Mutating a helical minibinder against an Escherichia coli VgrG-family protein

The most distinctive residue of the site was a phenylalanine on one of the target's strands, alternating with a tryptophan, a second phenylalanine and an arginine. Next to that strand lay a helical surface of leucines and serines. The target was a contractile injection system protein of the VgrG/Pvc8 family from Escherichia coli, and the binder was a 69-residue design with two helices.

Target sequence: MTSFKHLSSSQDEARYEVRLEPRMALLTRSRQNAIYQNQTVPQIVEKILRERHQMRGQDFVFNLKNEYPAREQVMQYGEDDLTFVSRLLSEVGIWFRFATDARLKIEVVEFYDDQSG

Starting binder: EDIFEEAERMAEEFERMAEELEALIEENEGGDDAEELEELFDFLIFFFLLFFSLFLRRLKKRRKKEKKD

All structures and effects on binding described here came from computational prediction, with none measured in the laboratory. At the start, the binder's second helix laid a hydrophobic face, including F43, F46, F47 and L50, across both parts of the site, while M10 and M17 of its first helix met the strand phenylalanine, target F98. Each candidate was made from the best design so far, the parent, and compared with it. Mutations always refer to the binder.

Predicted affinity following M10E+E39R+F47M turned out far higher. On the first helix, E10 gave up methionine's contact with target F96 but hydrogen-bonded to the backbone of target F98. On the second, E39 had only grazed target Q54, whereas R39 bonded to its backbone and formed a salt bridge with target D59, despite the nearby positive charge of target R56. M47 kept most of phenylalanine's hydrophobic neighbors, losing target M55. The new polar bonds plausibly helped, but the binder also repositioned, and no mutation could be credited alone. This candidate became the parent.

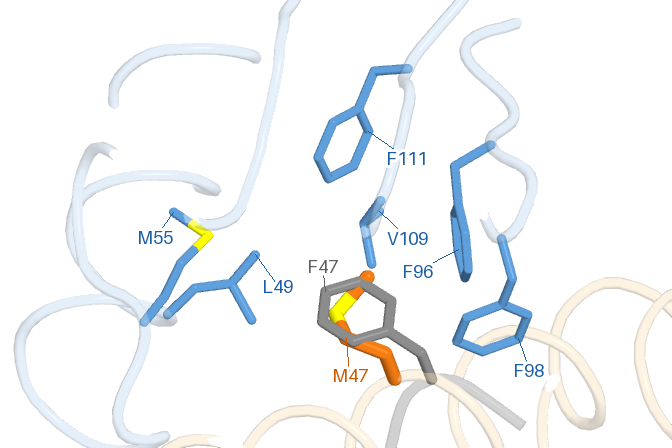
F47M among target L49, M55, F96, F98, V109 and F111, with the old side chain gray, the new one orange and target residues blue. Throughout, dashed lines are the polar contacts of just the one model drawn; some don't hold up in repeat predictions, and the text doesn't count them.

With E10M+F55L adopted, the binder was predicted to hold the target more loosely. M10 regained target F96 but lost the backbone bond to target F98, which a methionine side chain cannot make. Binder F55 had rested against target F4 and L7, and the smaller leucine made no lasting contact. Either loss could have mattered, and the parent was kept.

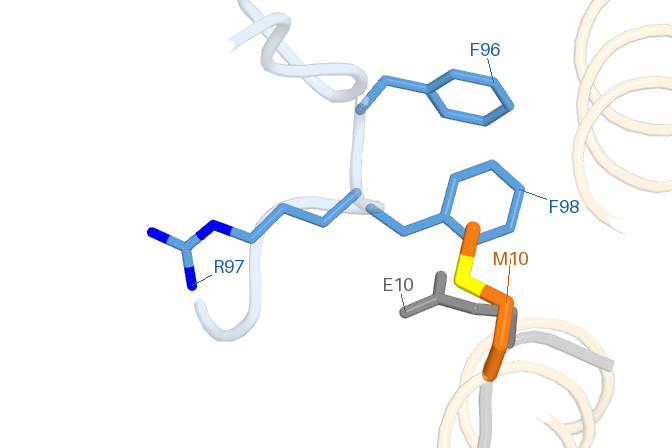
E10M beside target F96, R97 and F98.

F43Y+F51H gave a far worse binder in the prediction. Y43 kept phenylalanine's neighbors and added a bond to the backbone of target D59, while H51 touched target F98 as well as F96. However, the binder moved, and its E10 lost the bond to target F98. Putting polar groups on the hydrophobic face may have cost more than the added contacts repaid.

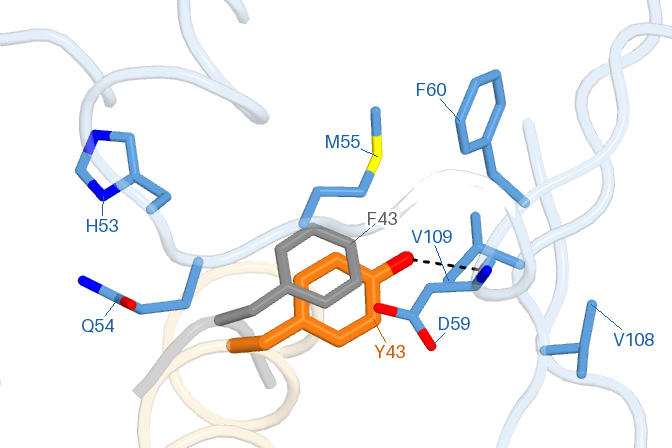
F43Y with target Q54, M55, D59 and V109.

The E10Q+F48Y variant, modelled with the target, seemed about equal to the parent, which stayed. Q10 preserved the backbone bond to target F98, suggesting that this position needed a hydrogen-bonding group more than a charge. Y48 lay against target F4 and F98, just as phenylalanine had.

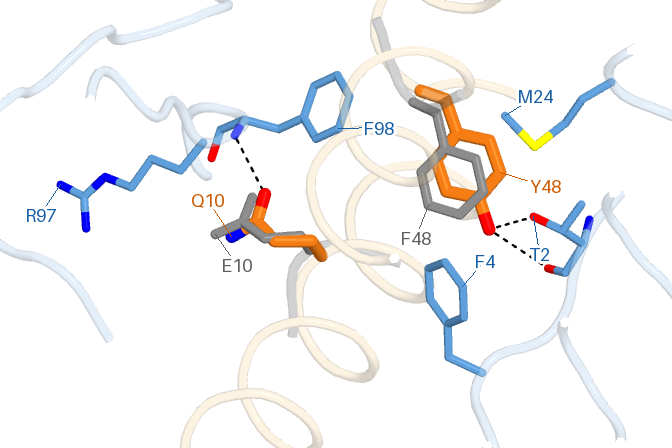
F48Y and E10Q near target F4, R97 and F98.

Against the parent, L24K+R39Y+F48Y was predicted to be much the weaker binder. K24 lost leucine's glancing contact with target K105, and Y48 exchanged target F4 for Y16 as the binder moved. Y39 still hydrogen-bonded to target D59 but could not replace arginine's salt bridge. Since F48Y had just been tolerated, that lost charge pair was a reasonable suspect, although L24K was not excluded.

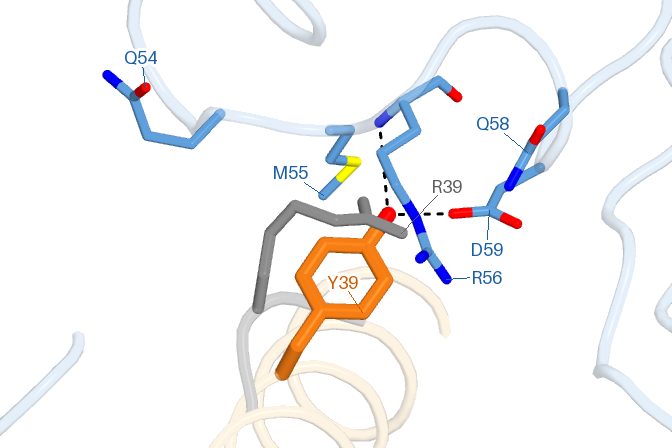
R39Y beside target Q54, R56 and D59.

Computed affinity after E22I+L40R came out higher. Binder L40 had leaned on target K105, whereas R40 lay along target I106 and formed a salt bridge with E107. Arginine suited this strand, offering a long aliphatic stem and a charge to match the acid. I22 merely brushed target R19, where glutamate had made no lasting contact. The binder also settled differently, bringing its M17 and L44 against target E107. R40 looked the likelier contributor, though it was not isolated, and both mutations passed into the new parent.

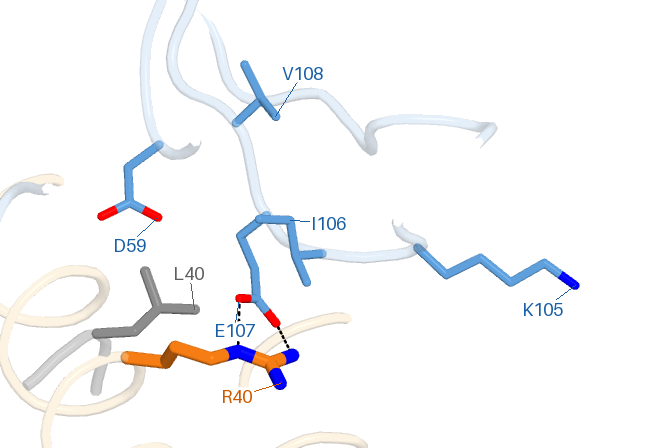
L40R near target K105, I106 and E107.

Once E6R+E19R was introduced, the binder was expected to bind about as before, so the parent remained. R6, like the glutamate it replaced, only skimmed target W95. R19 made a salt bridge with target E13 from a previously idle position on the first helix. Such a peripheral pair, probably exposed to water, may have been worth little.

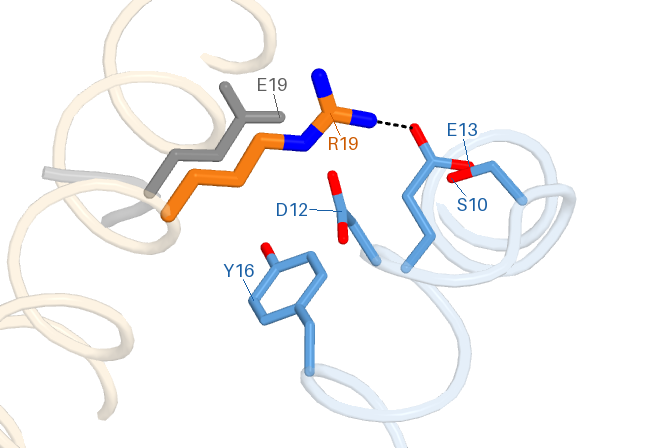
E19R near target D12, E13 and Y16.

A11R+E15L+F51Y brought no real change in predicted binding and was not retained. R11 reached target L7, which alanine had hardly touched, and L15 found target Y16, where glutamate had no partner. Y51 kept phenylalanine's contacts with target F96 and F98, so a six-membered aromatic ring seemed acceptable there even with a hydroxyl.

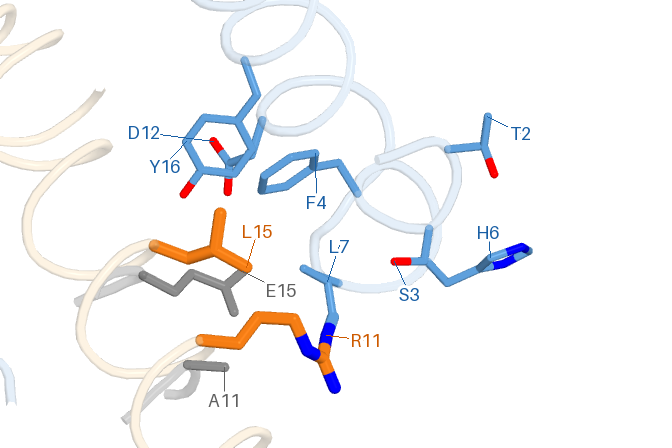
E15L and A11R near target F4, L7 and Y16.

In the model, F14Y+R40E+F48R appeared to be a far weaker binder. It could not be placed reliably on the target, so only the parent's contacts offered clues. R40E put an acid where arginine had paired with target E107, and F48R put a charge where a ring had met target L7 and F98. Both looked unfavorable, whereas binder F14 had no stable contact to lose.

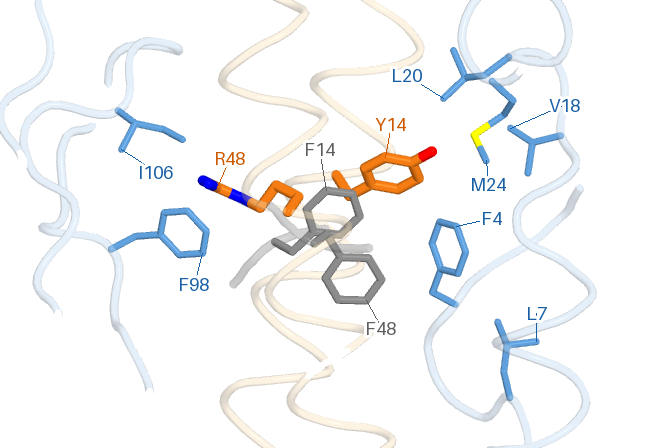
F48R and F14Y, with target F4, L7, M24 and F98.

Relative to the parent, M17I+E20R was probably the weaker binder, by prediction. Binder M17 had spanned target F98 and E107, but the shorter, branched isoleucine reached only E107, and binder F51 lost F98 too. R20, previously a glutamate without a partner, gained a salt bridge to target E107. That apparently did not make up for the poorer cover of the aromatic ring.

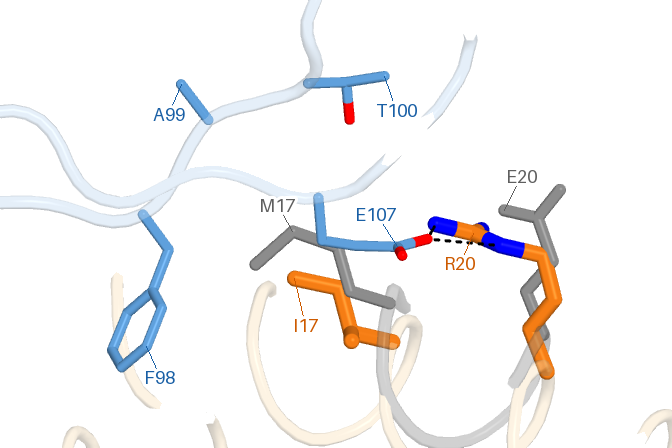
M17I and E20R around target F98, T100 and E107.

Modelled affinity following E36Y+F41H turned out far lower, and no dependable bound arrangement emerged. In the parent, these second-helix residues had only grazed the target, E36 at Q58 and F41 at R23. Those contacts did not explain so large a drop.

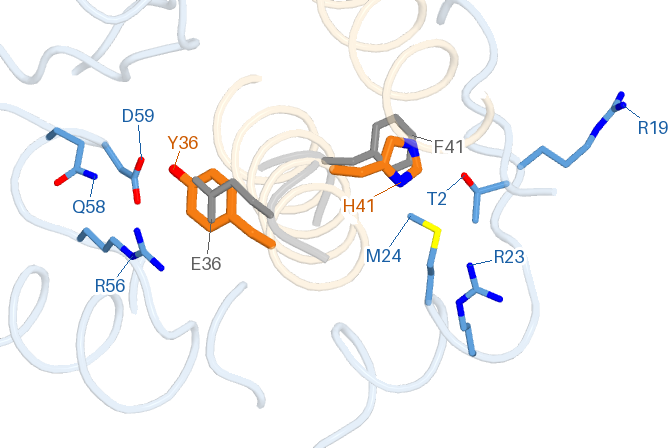
E36Y and F41H, with target R23, R56 and Q58.

Carrying E12G+F14Y+M17R, the binder was predicted to bind less tightly. Y14 gained a hydrogen bond to target Y16, and R17 formed a salt bridge with target E107 but gave up methionine's contact with F98. As with isoleucine at this position, leaving that ring may have been costly. Position 12 stayed out of the interface, although glycine could have destabilized the first helix.

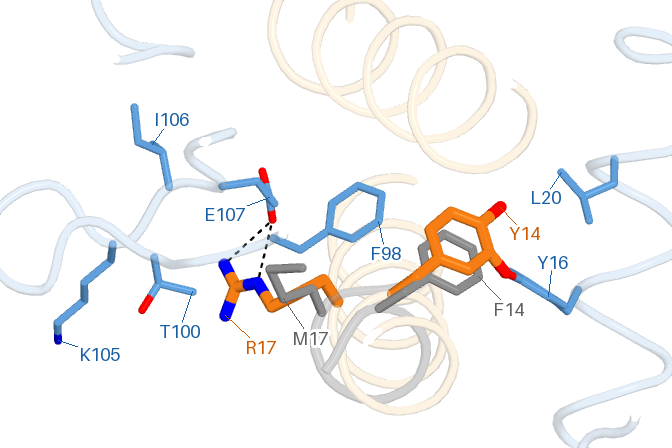
M17R and F14Y near target Y16, F98, T100 and E107.

R16T+E36Q+R40N made for a much poorer binder in the calculation. T16 lost arginine's hydrogen bond to target T100, and Q36 remained at the fringe by target Q58. The short, neutral N40 lost both target I106 and the salt bridge to E107. Neighboring binder R39 also let go of target D59, so the loss of both charge pairs probably contributed.

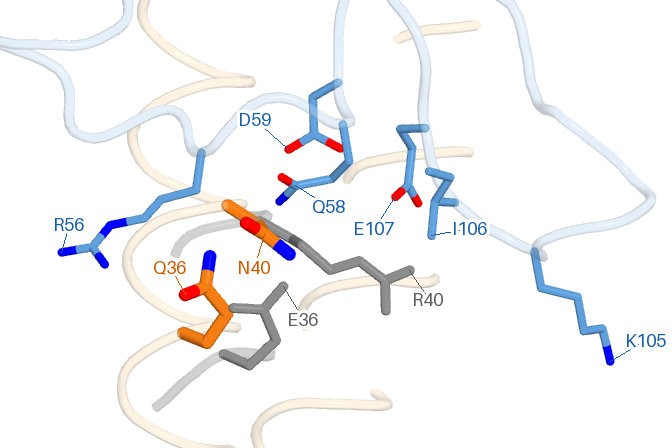
R40N and E36Q near target Q58, D59, I106 and E107.

Modelled in the complex, E12R+F46Y+L49A seemed no different as a binder and did not displace the parent. Position 12 still had no partner. Y46 dropped phenylalanine's contacts with target L27 and D81 but hydrogen-bonded to target H53 and the backbone of L82. Binder A49 kept target L82 and traded L27 for M24. This part of the second helix appeared accommodating.

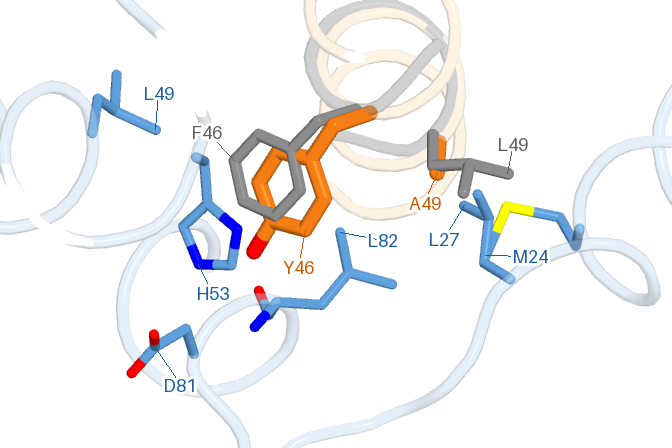
F46Y and L49A near target M24, L27, H53 and L82, with the old binder laid onto the new pose.

Compared with the parent, E13M+F43L+L44Y was predicted to be by far the weaker binder. M13 touched target F98 as glutamate had. L43 kept target M55 and D59 but lost phenylalanine's reach to Q54 and V109. Y44 bonded to the backbone of target E107 while abandoning leucine's contact with F98, and binder F51 lost that ring as well. Thinner hydrophobic packing was a plausible cause.

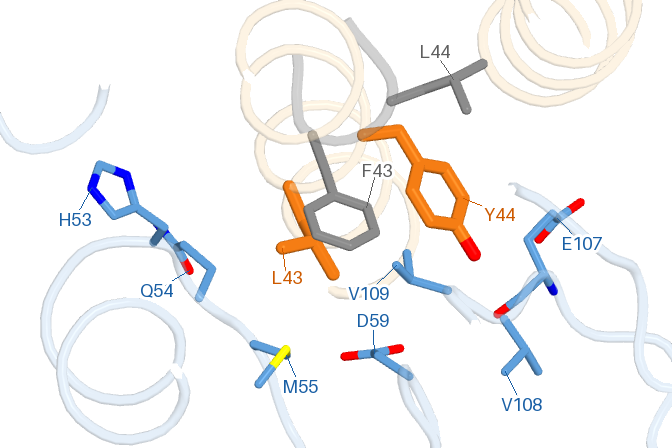
F43L and L44Y among target Q54, M55, D59, E107 and V109.

Expected affinity after L50Y+L54W fell sharply, and the prediction found no trustworthy placement. In the parent, these leucines had fitted between the target's F96 and its helix, L50 against L82, V85 and S86, and L54 against S86, L89 and S90. Two bulky aromatics most likely did not fit that space.

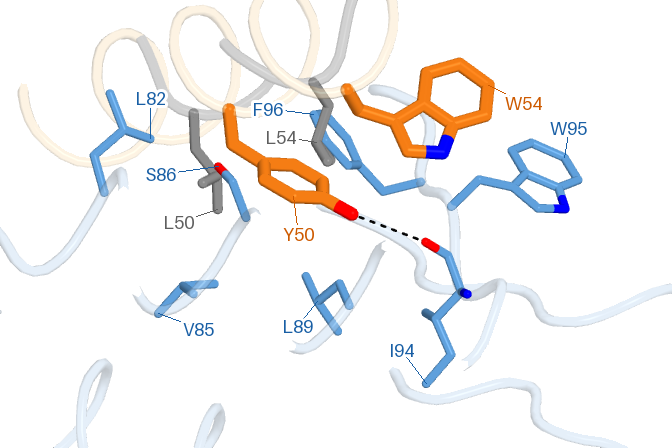
L50Y and L54W, with target L82, V85, S86, L89 and F96.

With E10Q+E12R+M17I in place, the binder was computed to bind far more loosely. Q10 kept the backbone bond to target F98 but no longer rested against that residue, and binder I17 and F51 lost it too. R12 stayed clear of the target, while binder R40 lost its salt bridge to target E107. E10Q and E12R had each appeared in neutral candidates, so suspicion fell on M17I, or on the combination.

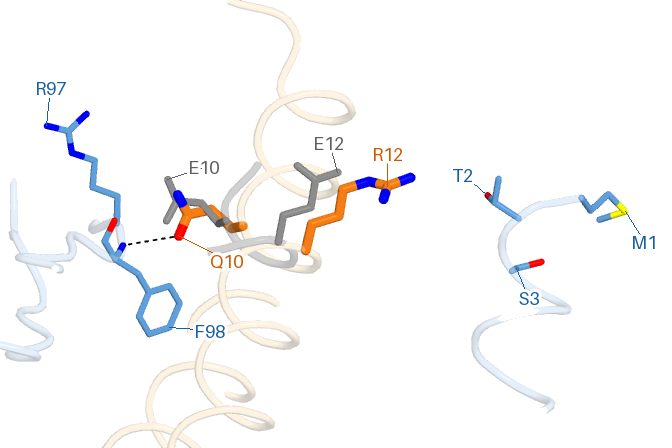
E10Q and E12R, with target T2, R97 and F98.

F41Y+F46A+L49V left predicted binding essentially unchanged, and the parent stood. Y41 went from skimming target R23 to resting on it and bonded to target E21. Binder V49 kept leucine's partners and added target M24. A46 retained only target H53 from phenylalanine's broad set of neighbors. Either that ring mattered less than its contacts implied, or the other mutations compensated.

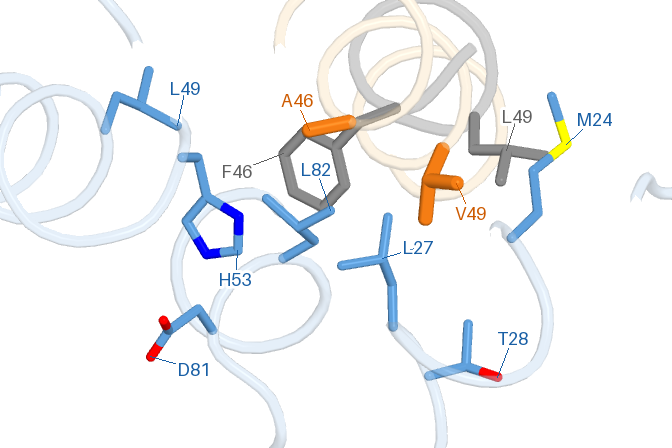
F46A and L49V near target M24, L27, H53 and L82.

The best design overall was therefore the parent carrying M10E+E22I+E39R+L40R+F47M. It was predicted to bind far better than the starting design, with a confidently modelled interface.

Final binder: EDIFEEAEREAEEFERMAEELIALIEENEGGDDAEELERRFDFLIFMFLLFFSLFLRRLKKRRKKEKKD

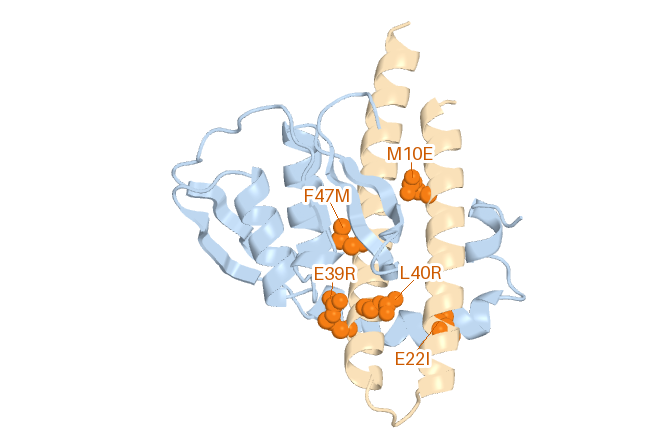
The whole final complex, with the target pale blue, the binder pale orange and the side chains that differ from the start as orange spheres.

The predictions favored a binder that kept target F98 covered and met the polar groups around it, although mutations always came in groups, so each preference was an inference. At binder position 10, that meant glutamate, or in one setting glutamine, bonding to the F98 backbone. It meant flexible methionine at 17, hydrophobic L44 and M47, and phenylalanine or tyrosine at 48 and 51. Phenylalanine was favored at 43, against target M55 and V109, and leucines at 50 and 54, between the target's helix and F96. Arginines at 39 and 40 matched target D59 and E107. Binder D42, S53, R57 and K61 made further polar contacts but were never varied, while 46 and 49 tolerated smaller side chains.

The predictions argued against removing either of those arginines, replacing M17, enlarging L50 and L54 together, or putting arginine at 48 or histidine at 51. Extra salt bridges and hydrogen bonds at the rim brought no predicted gain, and did not rescue candidates that had lost contact with target F98.